A nanobody against an antibiotic biosynthesis monooxygenase domain protein

A methionine on a helix marked the site, forming a hydrophobic patch with nearby leucine, valine and isoleucine side chains, with charged residues close by. It belonged to the target, the antibiotic biosynthesis monooxygenase domain protein of Leadbettera azotonutricia.

Target sequence: MKPCSCLLYLFSMLIRYNTAITLIRKDYMVKVIATNYLNPDKAKDAEPIFRELIAATRKEKGCIEYRLFKKNGEPGVYVFIEEWESQPILDKHMASEHFTRLIPQIDKFKIKDMGVQILEEFK

Starting nanobody (VHH): EVQLQASGGGFVQPGGSLRLSCAASGYTSSIYVVGWFRQAPGKEREFVSAIIDYWRVTTYYADSVKGRFTISRDNSKNTVYLQMNSLRAEDTATYYCAPAVFKSPDDIISLSGYWGQGTQVTVSS

Predicted starting complex, target first:
Amino acid sequence: MKPCSCLLYLFSMLIRYNTAITLIRKDYMVKVIATNYLNPDKAKDAEPIFRELIAATRKEKGCIEYRLFKKNGEPGVYVFIEEWESQPILDKHMASEHFTRLIPQIDKFKIKDMGVQILEEFK
Amino acid sequence: EVQLQASGGGFVQPGGSLRLSCAASGYTSSIYVVGWFRQAPGKEREFVSAIIDYWRVTTYYADSVKGRFTISRDNSKNTVYLQMNSLRAEDTATYYCAPAVFKSPDDIISLSGYWGQGTQVTVSS
Repeated sequence: MKPCSCLLYLFSMLIRYNTAITLIRKDYMVKVIATNYLNPDKAKDAEPIFRELIAATRKEKGCIEYRLFKKNGEPGVYVFIEEWESQPILDKHMASEHFTRLIPQIDKFKIKDMGVQILEEFK
Repeated sequence: EVQLQASGGGFVQPGGSLRLSCAASGYTSSIYVVGWFRQAPGKEREFVSAIIDYWRVTTYYADSVKGRFTISRDNSKNTVYLQMNSLRAEDTATYYCAPAVFKSPDDIISLSGYWGQGTQVTVSS
């Protein structure tokens, strides 16, 4: 296999694996609520890092919504509300350059593990 | 800062198996991306495998080791393992583990410039 062909083949295999999982469970949009618990005294220092993460993430193909909210009345609690076209797209986001670089920097501010909720729309 | 230490290297015949361990001194739950890298004498350090262990686990492998090596993390999240099967002479190298970042889907690099001593794997008849 040529190097160029191997790269396309490898990339295709990784995408096909994630796609096969999606086909088994149907290809649904993924809604995520991710709650981050930061040290209230230092949380403002994380905000530029969050801004960079948000700006880069919103440019990703298949990112439908990516917004960060401060939880009213609870200093240091930041909530991501996210929507992605599919689970493989969300997995690609979590393997992106900006995610793998920036999340460890944000995690230094966390005082406990984040809460993750995967939601299905009630219709 | 947290330092990752690789261990479990040794001498093995072609076709043999070894399991390498990557452990942190201290608390490791905040290290979500761990990569294995190796360097043979006179060669550049190269990527071997990575694990992303956030709220989902995904694994990545260099083409040269795919199907032969398996990366995993124990339930306590203190140790990352590299199970190496069907070893070949060309797998001979010093193996290192480090926090990693994806420059692109095909380009995984160490997040830190510090590598530690690594662990030697020698595959020879």

All structures here were computer models, and every effect on binding was predicted from them, not measured. Residues are numbered sequentially along each chain, without an antibody numbering scheme.

At the start, the binder's CDR2 laid Trp55 against that methionine, Met94, with Ile52, Tyr54 and Arg56 touching the target alongside it. CDR1 and CDR3 met the stretch from target Ala95 to Asp107. Each mutant was made from the working design, the best sequence up to that point, and compared with it.

I52R+P105S+D106E came out far behind in the prediction and gave no reliable pose. In CDR2, Ile52 had rested on target Ala95, whereas Pro105 and Asp106 in CDR3 had no steady partner. An alanine methyl group offers nothing to a long, charged arginine, so I52R was the likeliest cause, although the CDR3 substitutions could have contributed.

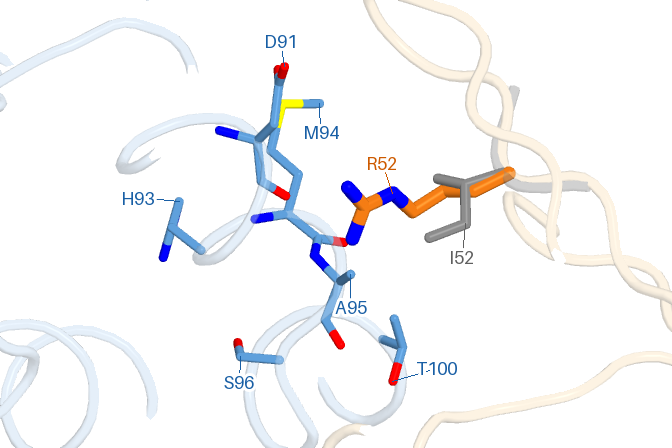
I52R laid onto the earlier pose, with the old side chain in gray, the new one in orange, and target residues including Met94 and Ala95 in blue. Only one of the repeated predictions is pictured each time, with dashes for its possible hydrogen bonds; the text goes by what most predictions agree on, which may be fewer bonds.

F102Y came out behind. The CDR3 phenylalanine had lain against target Ala95 and Thr100, with a backbone hydrogen bond to the latter, and the tyrosine mutant could not be placed with confidence. The added hydroxyl may have been awkward to accommodate in this setting.

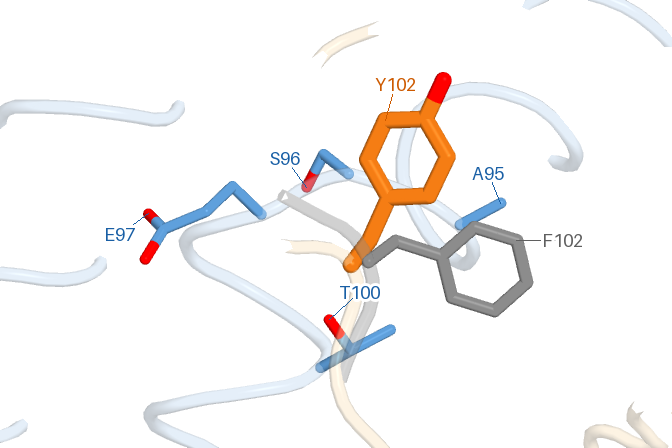
F102Y laid onto the earlier pose, beside target Ala95, Ser96, Glu97 and Thr100.

A100L+F102I, both in CDR3, finished about level with the working design and was not kept. Leu100, like the alanine before it, only grazed the target. The pose shifted, and Ile102 lay against target Lys92 and Ala95, sharing a main-chain hydrogen bond with Ala95. Contacts gained elsewhere seemed to offset those lost.

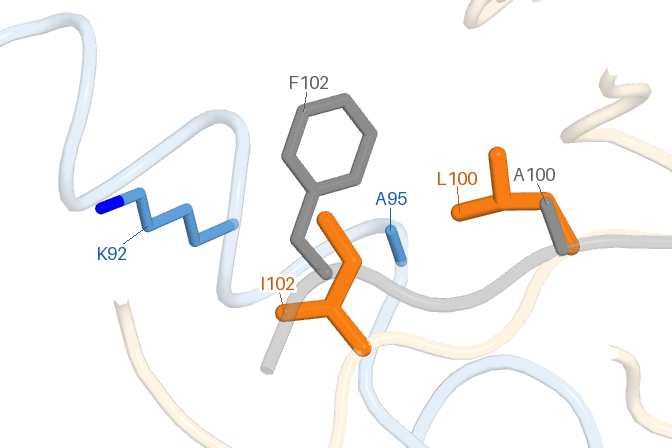
F102I and A100L near target Lys92 and Ala95, with the old binder laid onto the new pose.

The prediction put I52V+W55E+D106F far behind, without a dependable pose. The binder's Trp55 had covered target Leu90, Met94, Val116 and Ile118. Glutamate would leave much of that patch bare and bring a charge against it, a plausible cause, though shortening Ile52 or altering CDR3 may also have mattered.

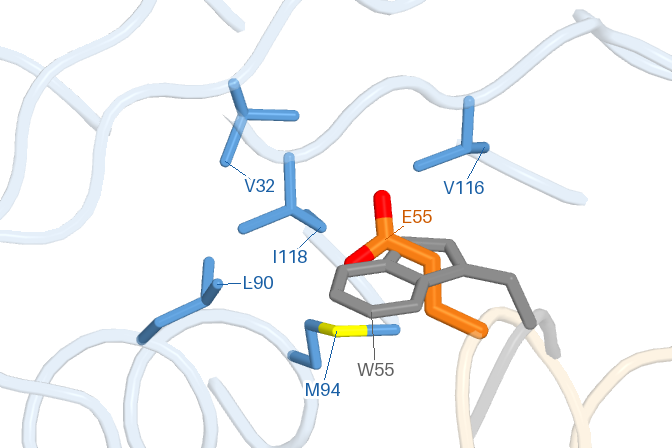
W55E laid onto the earlier pose, among target Leu90, Met94, Val116 and Ile118.

S30G+Y54L+W55D also fell far behind, and its placement was uncertain. Ser30 in CDR1 had merely brushed target Asp107, but Tyr54 had packed against target Phe99, Ile103 and Met114 while hydrogen bonding to Lys110. Losing both CDR2 aromatic rings probably stripped away the hydrophobic center of the interface.

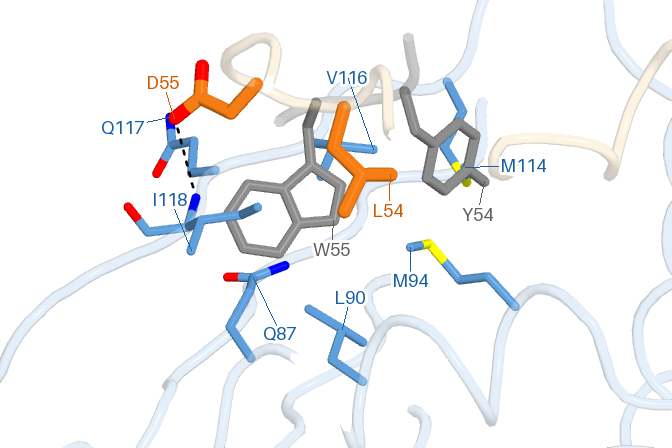
Y54L and W55D, with target residues including Leu90, Met94, Met114 and Ile118.

T58V came out ahead in the prediction and became the working design. The CDR2 threonine had made no steady contact, whereas valine, similar in shape but with a methyl in place of the hydroxyl, packed against target Asp91. Binder Ser30, Val33 and Ile52 gained contacts with target Pro104, Ala95 and Met94, respectively, while Tyr32 lost its packing against target Asp107. The benefit may thus have come partly from a reseating of the whole binder.

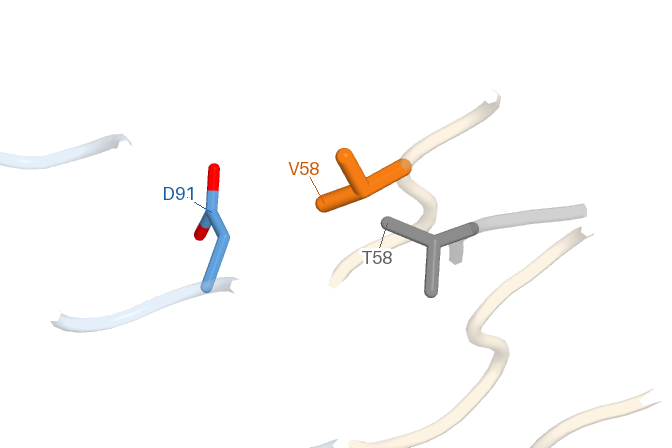
T58V beside target Asp91.

S30G+F102Y+I108F moved ahead and was carried forward. In the working design, binder Phe102 now lay against target Lys92 and Ala95, with a main-chain hydrogen bond to Ala95, and tyrosine preserved this arrangement. Gly30 loosened the contact with target Pro104, Phe108 in CDR3 just reached Ala95, and binder Pro105 lost a backbone hydrogen bond to Lys92. These contacts did not explain the gain. Since F102Y alone had fallen behind earlier, either the new seating suited it better or its companions made up for it.

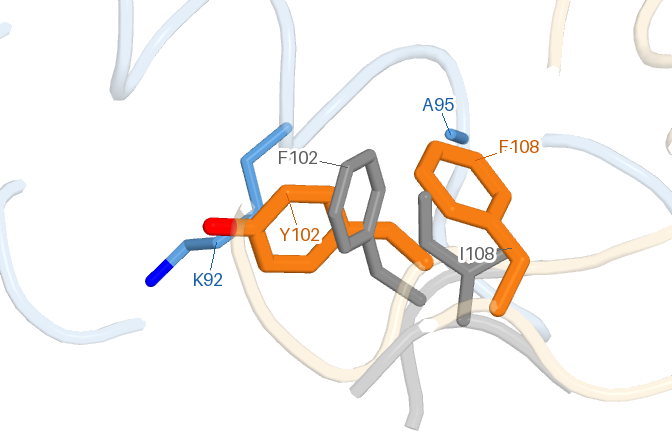
F102Y and I108F with target Lys92 and Ala95.

With Y32W+I52M+R56L, the design dropped far behind and had no convincing pose. Binder Arg56 had formed a salt bridge with target Asp91 while lying along Gln87 and Met94, and leucine could not replace its charge. Tyr32 in CDR1 had touched target Pro104 and hydrogen bonded to Asp107, and the branched Ile52 had sat on Ala95. Any of the three changes could have been costly.

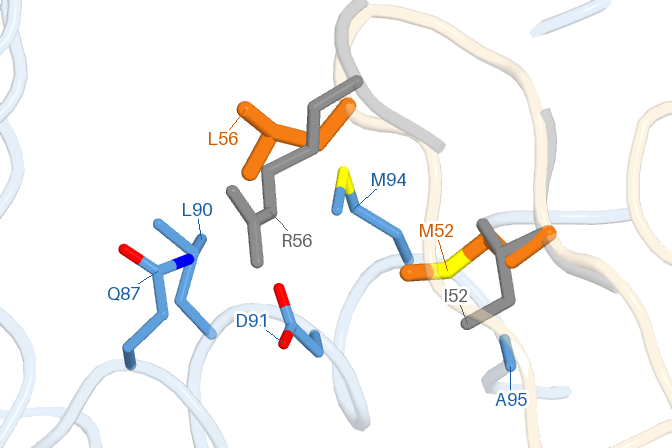
R56L and I52M laid onto the earlier pose, near target Gln87, Asp91, Met94 and Ala95.

R56F+Y102R+L111M came out far behind as well, with no trustworthy pose. The salt bridge to target Asp91 was again removed, and Arg102 would have brought a positive charge near target Lys92. Leu111 in CDR3 had only skimmed target Thr100, making its replacement the least likely cause.

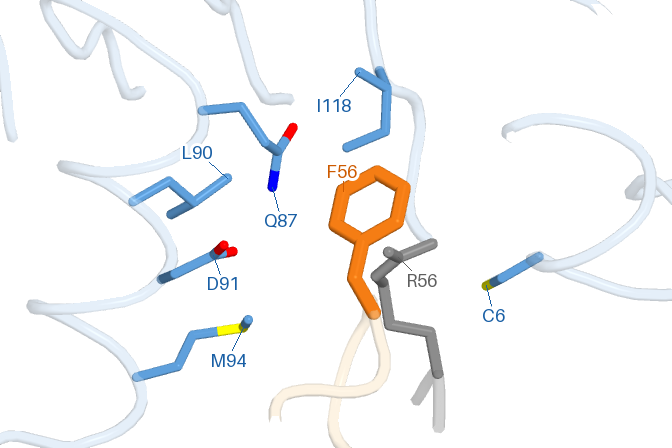
R56F with target residues including Gln87, Leu90, Asp91 and Met94.

I52K left the design far behind in the prediction. The contact between binder Ile52 and target Ala95 had looked modest, yet this substitution alone was enough to make the pose uncertain. The position apparently faced the helix too closely to accept a long, charged side chain, in keeping with the earlier arginine mutant.

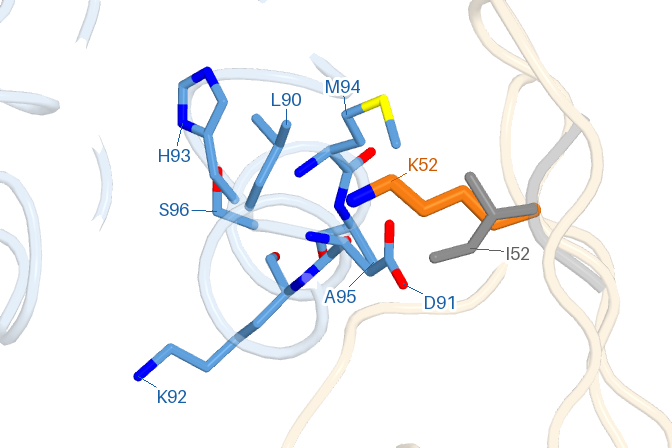
I52K laid onto the earlier pose, against target residues Leu90 through Ser96.

Y54D+R56V+V101L finished far behind. The binder moved to another surface, where Asp54 paired with target Arg58 and Val56 lay against target Arg51, Ile54 and Ala55. In CDR3, Val101 had touched target Ser96, Glu97 and Thr100, but leucine found no steady partner. The new contacts evidently did not compensate for those that Tyr54, Arg56 and Val101 had made at the original site.

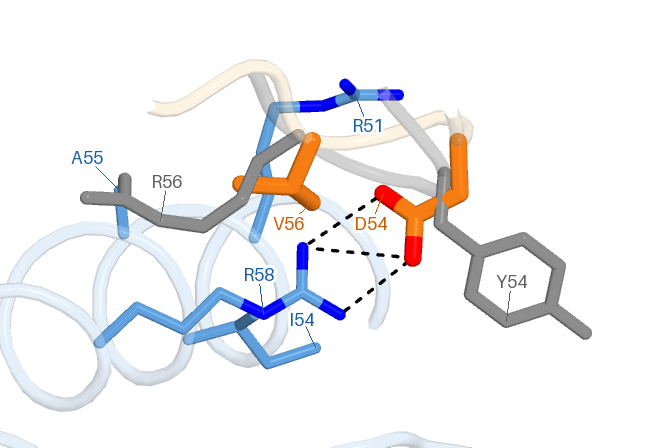
R56V and Y54D near target Arg51, Ile54, Ala55 and Arg58, with the old binder laid onto the new pose.

G30L+I52N+Y54N came out far behind and could not be reliably positioned. Binder Gly30 had been peripheral, but the asparagines put small polar amides where Ile52 had met target Ala95 and Tyr54 had met Phe99, Ile103 and Met114. Amides are costly to bury without hydrogen-bonding partners, which probably contributed.

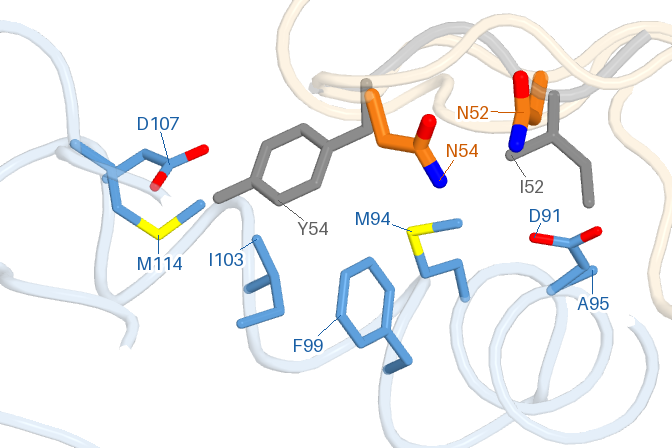
Y54N and I52N laid onto the earlier pose, near target Ala95, Phe99, Ile103 and Met114.

For Y54R, the prediction was far behind the working design. Arginine kept the contact with target Phe99 and formed a salt bridge with target Asp107, but it lost Ile103 and Met114 and sat near the like charge of Lys110. Tyrosine had hydrogen bonded to both charged residues. A neutral ring with a polar tip seemed better matched to this hydrophobic surface and its rim of mixed charge.

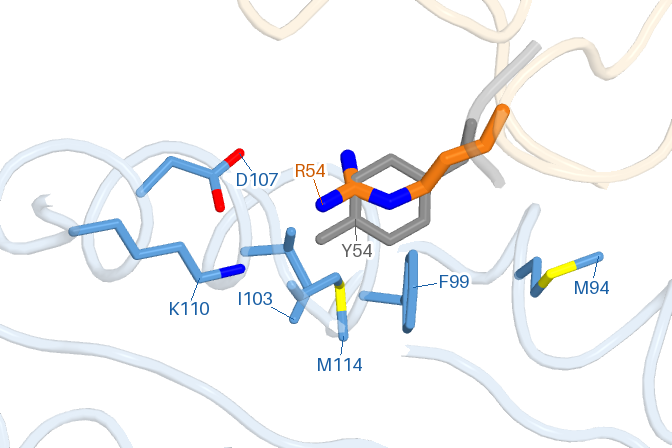
Y54R with target Phe99, Ile103, Asp107, Lys110 and Met114.

G30Y+Y32D+Y54F landed far behind, lacking a credible pose. Phe54 retained the ring but not the hydroxyl that had reached target Asp107 and Lys110. Asp32 replaced a hydrogen-bond partner of that same aspartate with a like charge, and Tyr30 added bulk near target Pro104. The cost of the missing hydroxyl could not be separated from the rest.

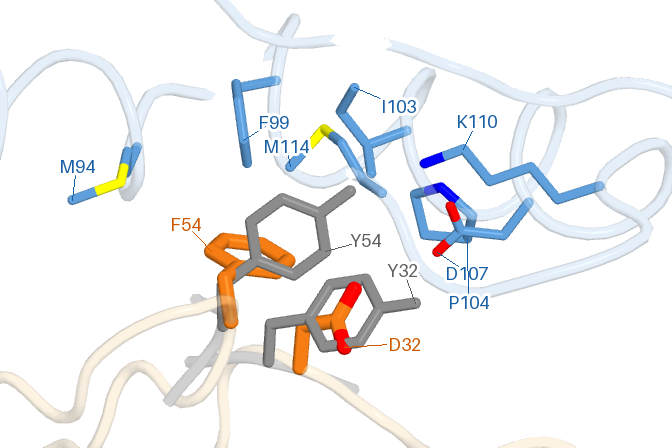
Y54F and Y32D, with target residues including Phe99, Pro104, Asp107 and Lys110.

Y32D+I52G+Y54W likewise came out far behind, with its pose unresolved. Besides placing an acid near target Asp107 again, it deleted the side chain that had met Ala95 and exchanged the binder's Tyr54 for a larger ring. Whether tryptophan alone would have fitted remained unknown.

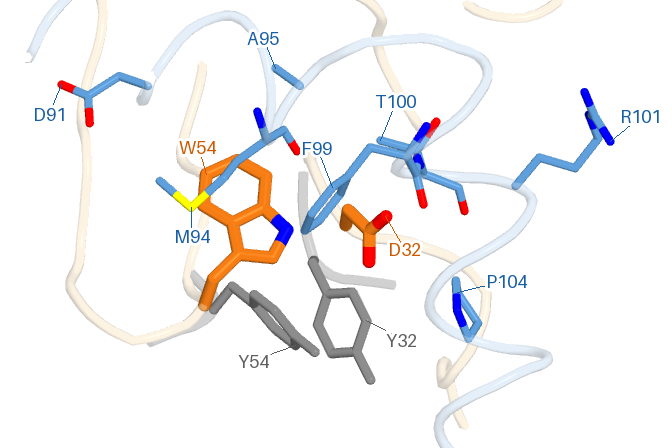
Y54W and Y32D laid onto the earlier pose, near target Met94, Phe99, Thr100 and Pro104.

P105G+D107T came out ahead and became the working design. Neither CDR3 residue had been in steady contact, and Thr107 still was not, but Gly105 made a backbone hydrogen bond to target Lys92. That lysine also gained a salt bridge with binder Asp106 and packing from framework Tyr60, while Phe108 settled onto target Ala95. Glycine's flexibility may have let the loop close around the lysine, though removing the neighboring negative charge could also have helped.

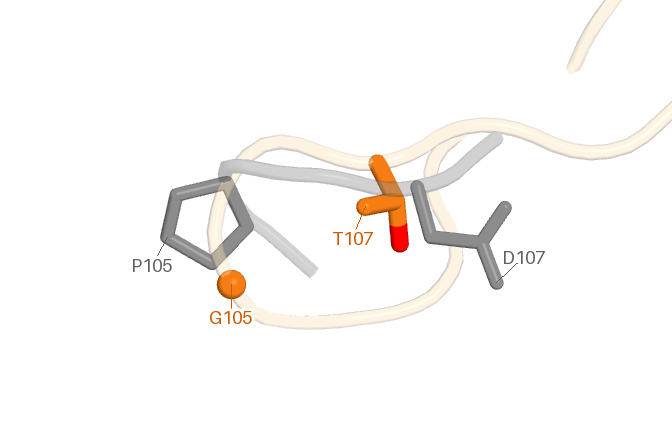
P105G and D107T in the binder, with no target residue close enough to be drawn.

Y32N+T107D+I109V fell behind in the prediction. Binder Tyr32 had packed against target Pro104 and hydrogen bonded to target Asp107, whereas the shorter asparagine scarcely reached Ile103 and Pro104. Binder positions 107 and 109 still had no steady contact, but the salt bridge from Asp106 to target Lys92 disappeared. Both CDR1 and CDR3 may therefore have shared in the loss.

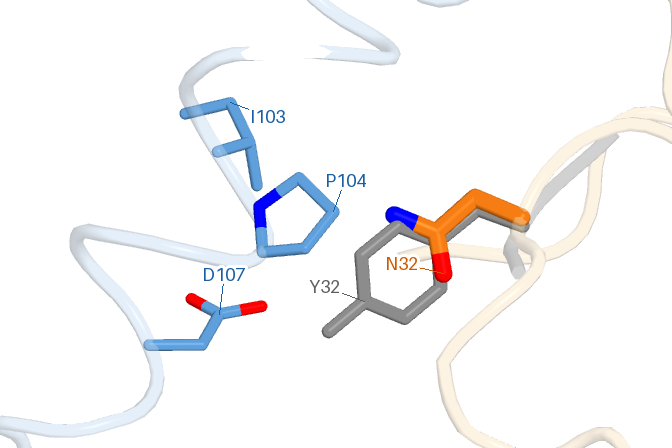
Y32N beside target Ile103, Pro104 and Asp107.

V58Y+V101D ended up far behind, with no dependable pose. Tyrosine may have been too large for the place where binder Val58 met target Asp91. Asp101 put a charge where valine had packed against target Ser96 and Thr100, near the acidic Glu97, and either change could have been responsible.

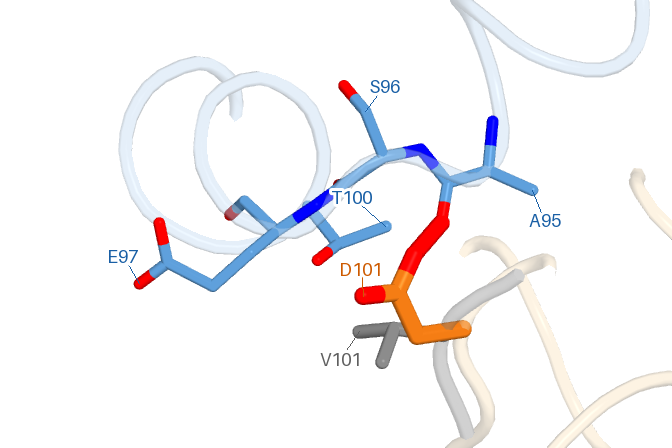
V101D with target Ala95, Ser96, Glu97 and Thr100.

The best design overall was S30G+T58V+F102Y+P105G+D107T+I108F. It came out far ahead of the starting nanobody in the prediction, and its interface was modelled with confidence.

Final sequence: EVQLQASGGGFVQPGGSLRLSCAASGYTSGIYVVGWFRQAPGKEREFVSAIIDYWRVVTYYADSVKGRFTISRDNSKNTVYLQMNSLRAEDTATYYCAPAVYKSGDTFISLSGYWGQGTQVTVSS

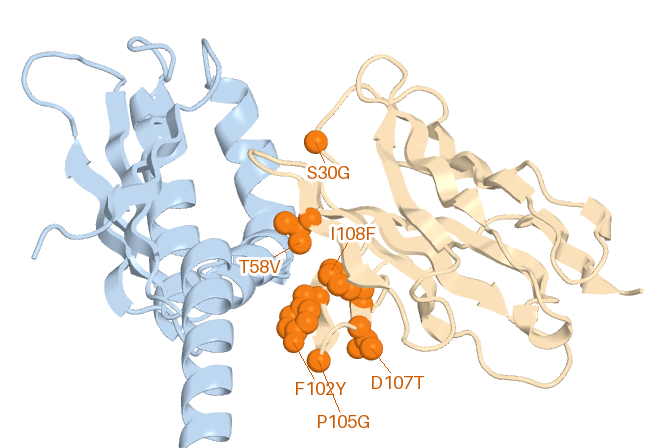
The whole final complex, with the target in pale blue, the binder in pale orange, and side chains that differ from the start as orange spheres.

The predictions favored a binder anchored by CDR2. Trp55 supplied a broad ring for target Leu90, Met94, Met114, Val116 and Ile118, and Tyr54 a neutral ring for Phe99 and Ile103 with a hydrogen bond to Lys110. Ile52 set a branched hydrophobic side chain against target Met94 and Ala95, while Arg56 paired with target Asp91 and the compact Val58 packed against it. Single substitutions supported the choices at positions 52, 54 and 58, whereas the case for 55 and 56 rested on contacts and combined mutants.

Around this core, the favored design had Tyr32 reaching target Pro104 and Asp107, and a small nonpolar Val101 against Ser96 and Thr100. Its CDR3 also engaged target Lys92 and Ala95 through a bulky, uncharged residue at 102, together with Gly105, Asp106 and Phe108. The predictions argued against charge at binder positions 52 and 54 and, less directly, against acids at 32, 55 or 101 and the loss of Arg56.